Side-chain edits to a minibinder against an RNase H type-1 domain-containing protein

The target was an RNase H type-1 domain-containing protein, or one domain of it.

Target sequence: MVTGEGCWLVYADGASRGNPGPASIGAVIFDDKNRECHRISEPIGRATNNEAEYRAAIAGVEAALALGARHVELRMDSELVVRQLDSRYRVRNPGLKRLFARMKELRWRFASFRAVAIPRADNALADRLANQALDRSGA

Starting binder sequence: MRTLFRRLRRQYRGMSPEEFIELMEEVVDDFQRRIAEAKGAGAEAEADRLEEEFEEFMNDFNNYRKNAGSPAYERWLLSQ

Predicted starting complex, target first:
């Protein structure tokens, strides 16, 4: 009853201890009935902060797509990433351009996609998941 | 300190993390205002330069916001 009919929510957050440094991603996916259906908490090796945030967005959105979402709202506490995804700012860094291009490809897979900046306090679970992954890896 | 963010953190090293974050939010607002002004004036090269600086600044600032409660992180950052 939930596949592709309404808007799913993806909360995503990247973390890096050092910049670049040991990095991780966290994400939580809610279906269109506001039911949590997937979590991500993974180390990703070394990355800058912006790279980790893009990778978290990609992983969360990929999971939503695989689970059948047709309409997605991506929520992040990174104003930069959100404004780059909504075309208000250009992506300048070469490493981020590759990740941005992947996000553009993923957006075409959805009937609708939007990115929304949210306060850090409203992204607490994704933040905890990212930090837990770093803690487990010994970073 | 090579980046704007790191120079500012060192300049204000006596300021609490919470106060420093508030100050850096003002810098964010200033970047965004200046980018909008440059685009509105058709100053594309200036907008590009500001966006590049903003990208670098946010890379550091967002990292700081996620780590600012850690004394080890603060010591590491100030050693850079």
């Amino acid at each position: 009853m939930v596949t592709g009919e309404g808007c799913w929510l993806v909360y995503a957050d990247g973390a890096s201890r050092g910049n670049p440094g040991p990095a991780s991603i966290g994400a939580v996916i809610f279906d269109d009935k506001n039911r949590e259906c997937h979590r991500i908490s993974e180390p990703i090796g070394r990355a800058t902060n912006n790279e980790a945030e893009y990778r978290a967005a990609i992983a969360g959105v990929e999971a939503a797509l695989a689970l059948g979402a047709r309409h997605v709202e991506l929520r992040m506490d990174s104003e930069l990433v959100v404004r780059q995804l909504d075309s208000r700012y250009r992506v300048r860094n070469p490493g981020l351009k590759r990740l941005f291009a992947r996000m553009k490809e993923l957006r075409w897979r959805f009937a609708s996609f939007r990115a929304v900046a949210i306060p850090r306090a409203d992204n607490a679970l994704a933040d905890r998941l990212a930090n837990q992954a770093l803690d487990r890896s010994g970073a | 300190m090579r980046t704007l963010f790191r120079r500012l953190r060192r300049q204000y090293r006596g300021m609490s993390p919470e106060e420093f974050i508030e100050l850096m939010e003002e810098v964010v607002d200033d970047f965004q205002r200046r980018i909008a002004e440059a685009k509105g004036a058709g100053a594309e090269a200036e907008a590009d330069r500001l966006e590049e600086e903003f990208e670098e600044f946010m890379n550091d600032f967002n990292n700081y916001r996620k780590n600012a409660g850690s004394p080890a992180y603060e010591r590491w950052l100030l050693s850079q």

However plausible they seem, the structures and binding effects described here were computed, not measured.

1. The first trial combined R6E in binder helix 1 with E51Q and N59S in helix 3. R6 had hydrogen-bonded to the target backbone at N19, E51 had done so at R90 while resting on target Y89, and N59 at N49 and N50. The variant ranked far lower than the starting design, which remained the incumbent. It could not be placed reliably on the target; disturbed backbone bonds may explain this, but no single edit could be blamed.

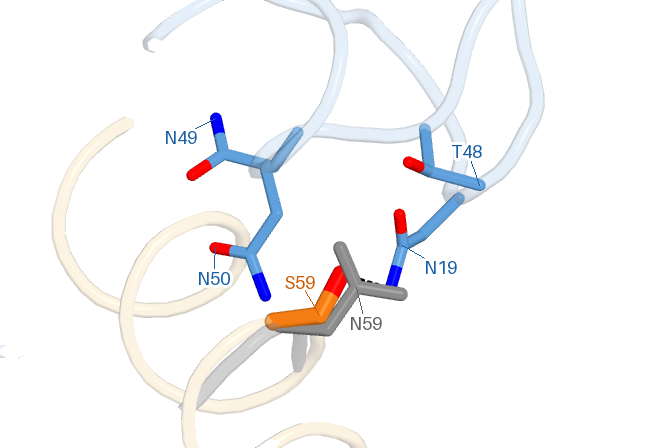
N59S is shown with the old side chain in gray, the new one in orange, and target N19, T48, N49 and N50 in blue. Only one of the repeated predictions is pictured each time, with dashes for its possible hydrogen bonds; the text counts only contacts that most of the models share.

2. E51W put a large aromatic group in place of the glutamate that lay against target Y89 and bonded to the backbone of R90. Predicted binding was reduced. The new contacts were uncertain, but the fused rings of tryptophan may have fitted this site poorly.

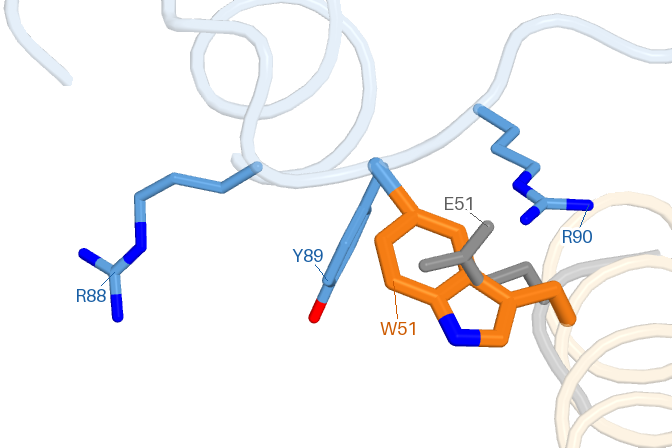
E51W is shown beside target R88, Y89 and R90.

3. F54L shrank a hydrophobic helix 3 residue that had packed against target L80 and Y89. The modelled interaction got weaker, and no dependable arrangement emerged. Leucine is also nonpolar, but probably could not cover this patch as a broad, flat phenyl ring did.

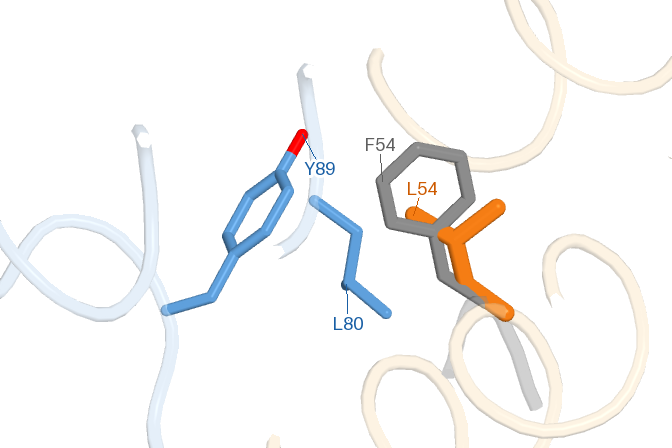
F54L appears with target L80 and Y89.

4. E51K reversed the charge of the binder residue touching target Y89 and the R90 backbone. It was predicted to be very harmful. Although the binder's position was unresolved, lysine would plausibly be repelled by target R90 and R92, and its side chain cannot accept a hydrogen bond.

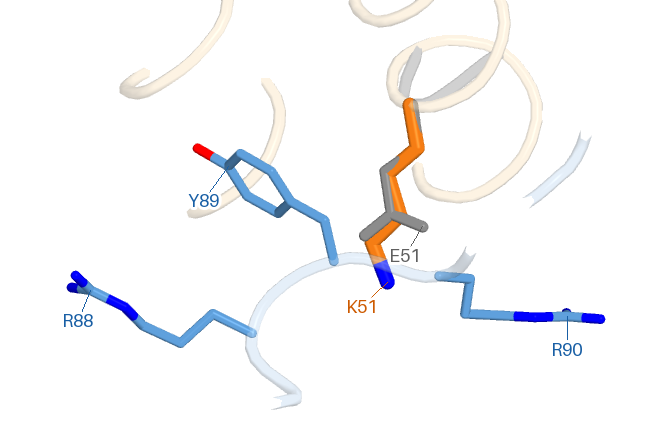
E51K is overlaid on the earlier pose, near target R88, Y89 and R90.

5. E51A and E55D shortened two glutamates in helix 3. E51 had met target Y89 and R90, while E55 had packed among target L80, R92 and L96 and hydrogen-bonded to Q84 and the backbone of R92 and N93. Together the edits were predicted to destabilize the complex severely. No clear interface remained, perhaps because the shorter side chains fell short of their partners.

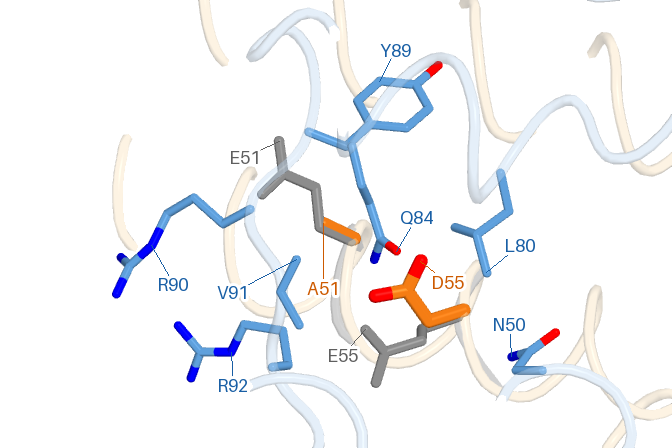
E51A and E55D are overlaid on the earlier pose, near target Q84, Y89, R90 and R92.

6. N59H replaced the asparagine that sat against target N50 and bonded to the backbone of N49 and N50. Predicted binding was greatly reduced, with no trustworthy placement. An imidazole ring was probably too bulky to approach that backbone as the small amide had.

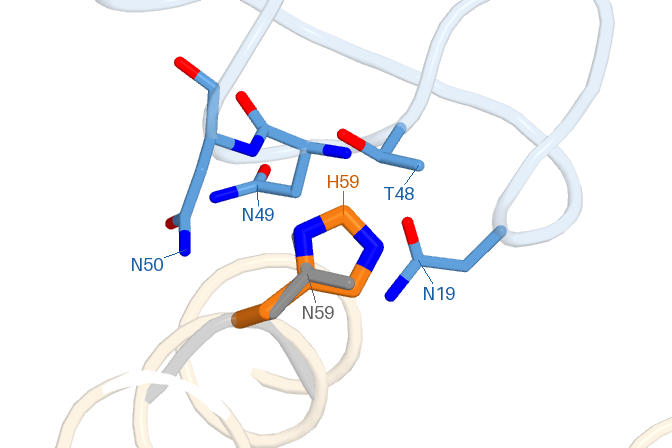
N59H is overlaid on the earlier pose, near target N19, T48, N49 and N50.

7. N63K and K66S altered the far end of helix 3. N63 had bonded to the backbone of target S16 and touched N19 and N49; K66 had formed salt bridges with target D13, E53 and D77. This variant ranked much lower, and its contacts could not be established. Serine cannot offset that acidic cluster, although the new lysine at 63 might also have interfered.

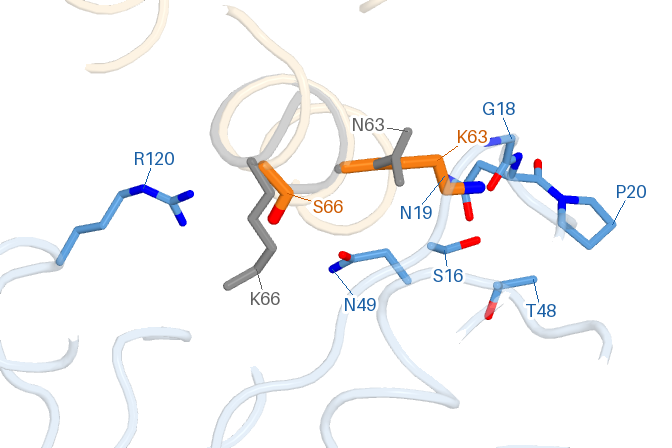
N63K and K66S are overlaid on the earlier pose, near target S16, N19, N49 and R120.

8. N63A alone removed the amide that bonded to the backbone of target S16. The edit was predicted to be harmless, but offered no gain and was not kept. Alanine still touched target N19 and N49, so the hydrogen bond appeared dispensable. The result of trial 7 therefore more likely arose from adding lysine at 63, removing it at 66, or both.

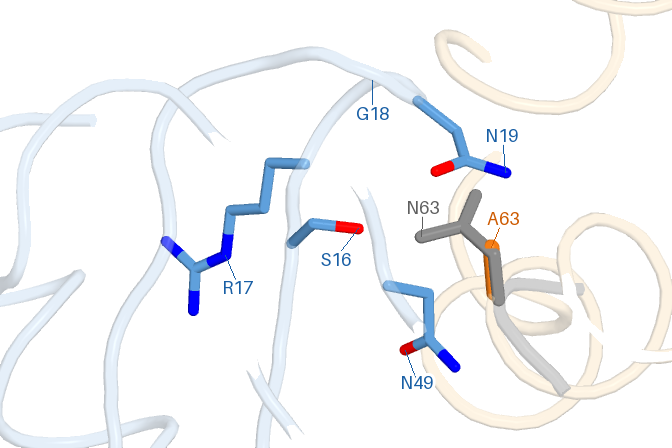
N63A is shown with target S16, G18, N19 and N49.

9. D48L, M58K and R65L were made together in helix 3. D48 had paired with target R90 and R92, M58 had leaned on target L80, and R65 had paired with target E79. The modelled interaction became far weaker and lacked a well-defined geometry. Lost salt bridges and a charge placed against a nonpolar surface were both plausible causes.

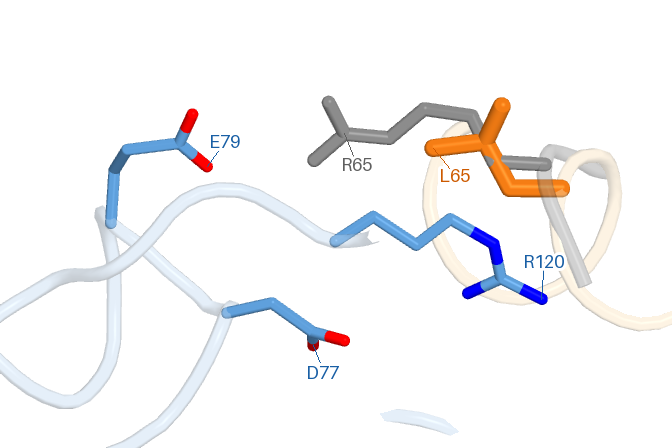
R65L is overlaid on the earlier pose, near target D77, E79 and R120.

10. E52R, F54V and E55Y changed the middle of helix 3, where E52 had touched target R92, F54 had covered target L80 and Y89, and E55 had bonded to target Q84, R92 and N93. The combination was predicted to be highly harmful. With the docking uncertain, charge repulsion at 52, lost packing at 54 and crowding at 55 all remained possible.

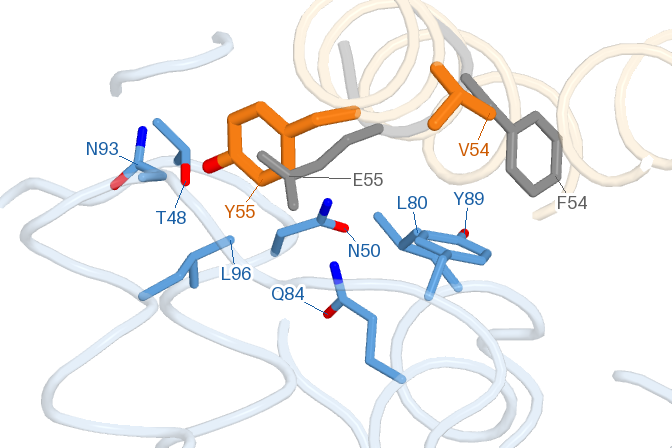
F54V and E55Y appear with target L80, Q84, Y89, N93 and L96.

11. E55D was paired with N67D, also in helix 3. E55 had reached target Q84 and the backbone of R92 and N93, and N67 had bonded to the backbone of target S16. Predicted binding was sharply reduced, and no new contacts could be assigned. Sharing E55D with trial 5 cast suspicion on that edit, though neither trial isolated it.

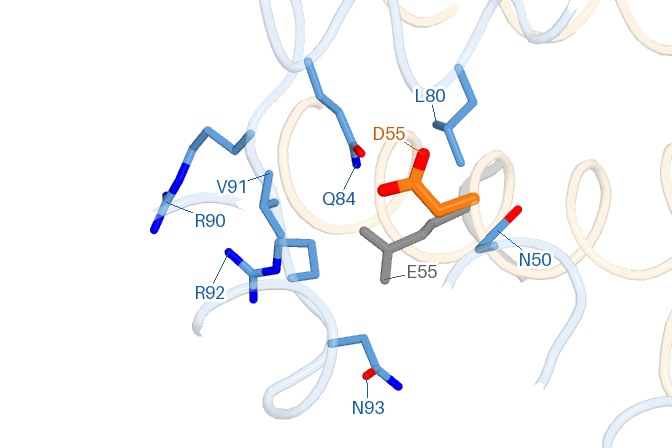
E55D is overlaid on the earlier pose, near target N50, Q84, R92 and N93.

12. E51Y exchanged the glutamate beside target Y89 and the R90 backbone for tyrosine. The variant ranked far higher and became the incumbent. Y51 packed against target Y89, R90 and R92, apparently outweighing the loss of its backbone bond, the salt bridges from D48 to target R92 and K66 to target D77, and the bond from D60 to target N19. A flat ring can lie against both aromatic and arginine side chains, and tyrosine presumably fitted where the larger tryptophan had not.

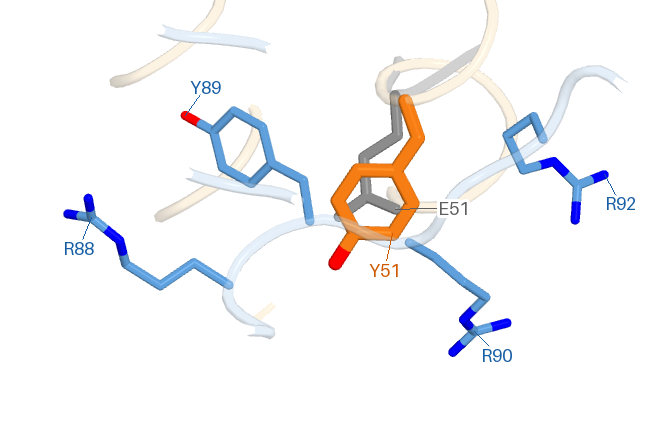
E51Y is shown among target R88, Y89, R90 and R92.

13. D60G and K66A were made with Y51 in place. D60 only grazed target N19, whereas K66 formed salt bridges with target D13 and E53 and lay against R120. The pair was predicted to destabilize the complex greatly, leaving the binder without a clear position. Losing the lysine's charge was a likely cause, but glycine could also have loosened helix 3.

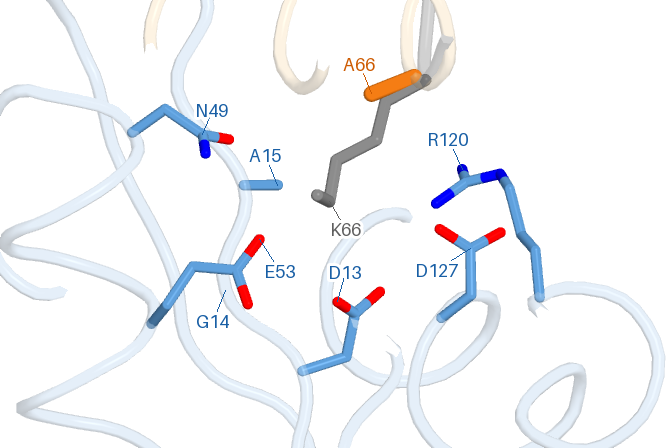
K66A is overlaid on the earlier pose, near target D13, E53 and R120.

14. E55D was now tried alone, trimming one methylene from the side chain that bonded to target Q84 and the backbone of R92 and N93. The modelled interaction got much weaker. No reliable structure showed why, but since the charge was conserved, the site probably required glutamate's reach. This edit could thus have accounted for trials 5 and 11.

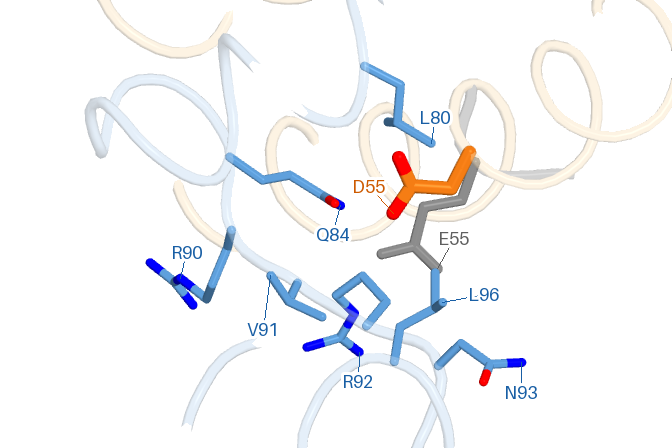
E55D is overlaid on the earlier pose, near target L80, Q84, R92, N93 and L96.

15. K66E reversed the charge that had paired with target D13 and E53. It ranked far below the incumbent and gave no settled binding mode. A carboxylate facing those acids would be repelled, which suggested that losing K66 had also mattered in trials 7 and 13.

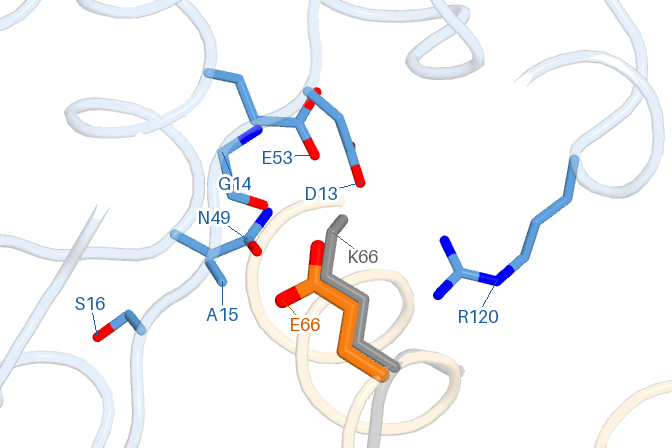
K66E is overlaid on the earlier pose, near target D13, G14, E53 and R120.

16. Q32V and I35W both lay in helix 2. Q32 had hydrogen-bonded to target E79 and touched R83, and I35 had packed against target Y89. These edits were predicted to be very harmful, and the resulting contacts were indeterminate. Valine's side chain cannot hydrogen-bond, and tryptophan may have crowded target Y89, but their effects could not be separated.

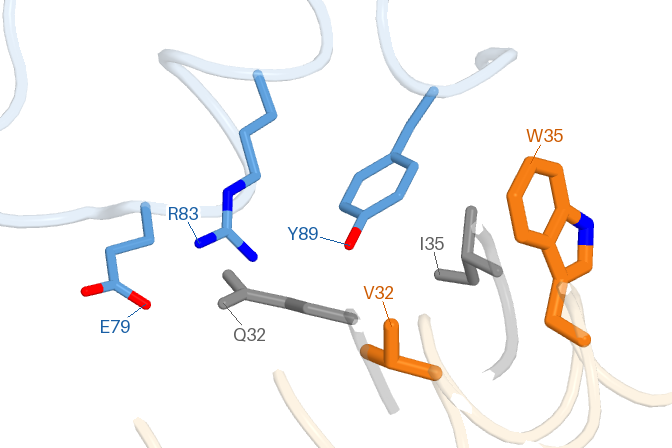
Q32V and I35W appear with target E79, R83 and Y89.

17. E52V replaced the helix 3 glutamate resting on target R92. Predicted binding was reduced. Valine still touched that arginine, but binder D48 no longer packed against it. The acid may have helped to position target R92, and valine's branched side chain is also less suited to a helix.

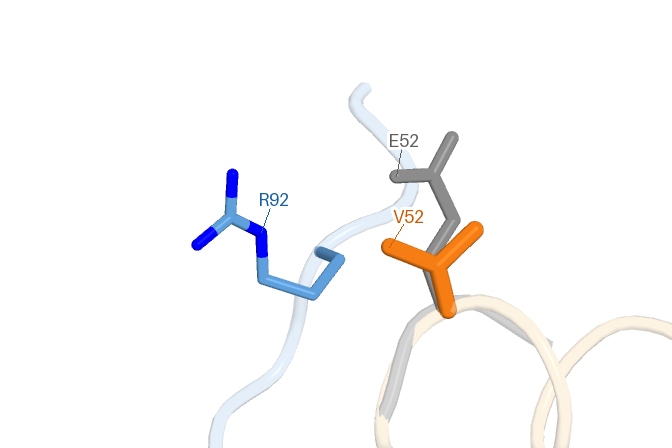
E52V is shown next to target R92.

18. Q32K, A47L and N59D came together. Q32 had met target E79 and R83, A47 in helix 3 had no persistent partner, and N59 had bonded to target N19 and the backbone of N49 and N50. The set was predicted to stabilize the complex, and all three edits entered the incumbent. K32 formed a salt bridge with target E79, D59 kept the asparagine's bonds and added one to target T48, and L47 made no lasting contact. Binder R6 and D60 regained bonds to target N19, and D48 its salt bridge with target R92. Charge pairing at 32 and a stronger acceptor of the same size at 59 were plausible contributors, though neither was isolated.

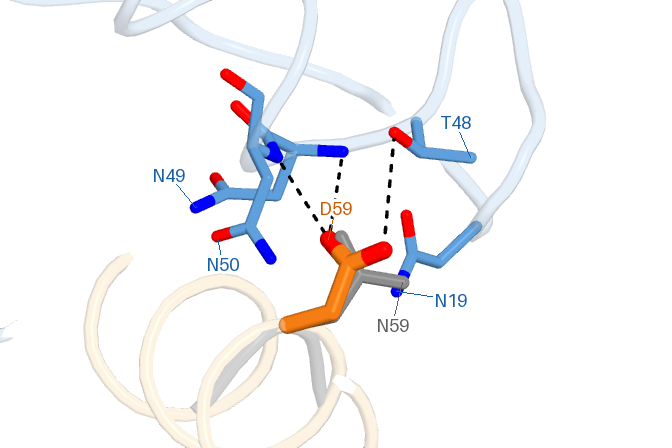
N59D is shown with target N19, T48, N49 and N50.

19. V28A and K39Q altered helix 2, where V28 had no consistent target contact and K39 bonded to the backbone of target R88. Predicted binding was improved, and both edits were kept. Q39 retained that bond, and A28 still lacked a regular partner. Binder E55 gained packing against target N93, while D59 lost a hydrogen bond to target N19 and K66 an evidently intermittent salt bridge with target D77. These contacts did not clearly explain the gain, although removing a positive charge near target R88 and R90 may have eased repulsion.

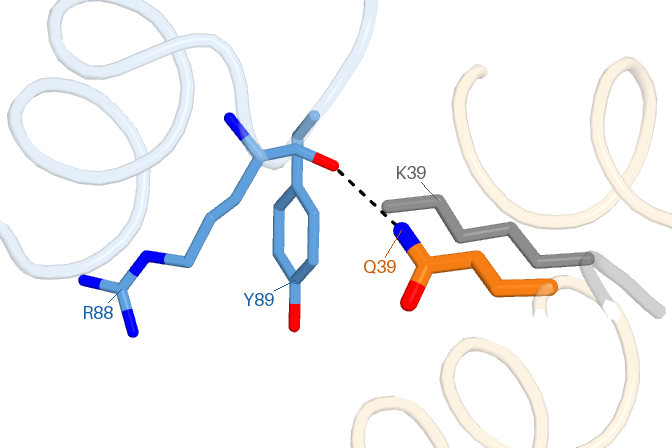
K39Q appears beside target R88 and Y89.

The design from trial 19 was the best overall. It carried V28A, Q32K, K39Q, A47L, E51Y and N59D, ranked far higher than the start, and had a confidently predicted interface.

Final binder sequence: MRTLFRRLRRQYRGMSPEEFIELMEEVADDFKRRIAEAQGAGAEAELDRLYEEFEEFMDDFNNYRKNAGSPAYERWLLSQ

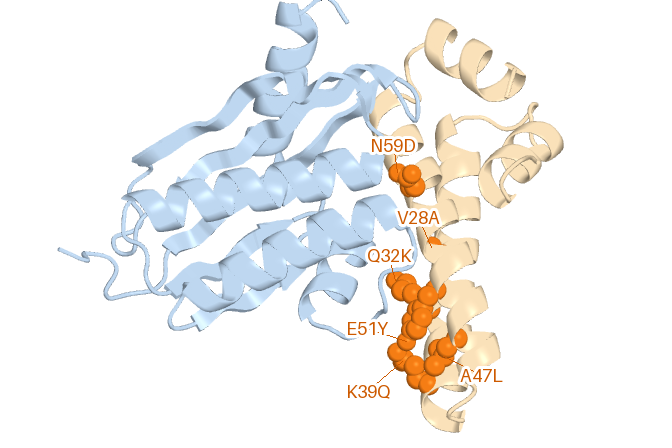
The whole final complex is shown with the target in pale blue, the binder in pale orange, and side chains that differ from the start as orange spheres.

The predictions favored a binder whose helix 3 carried most of the interface. Against the target loop from Y89 to N93, they preferred tyrosine at binder position 51, the only edit predicted to help on its own, and full-length glutamate at 55. Phenylalanine at 54 suited target L80 and Y89, and glutamate at 52 suited target R92, with binder D48 pairing with the nearby arginines. Further along, they favored a compact hydrogen-bond acceptor at 59, aspartate or asparagine, for the backbone of target N49 and N50, and lysine at 66 for target D13 and E53. Position 63 tolerated alanine. In helix 2, lysine at 32 facing target E79 and neutral glutamine at 39 were supported only as parts of combined edits.

The changes to avoid, by these predictions, were lysine or tryptophan at 51, valine at 52, smaller side chains at 54 or 55, a ring such as histidine's at 59, and a negative charge at 66. Matching the target's local charge appeared to work only when the side chain also had the length and shape to meet its partner.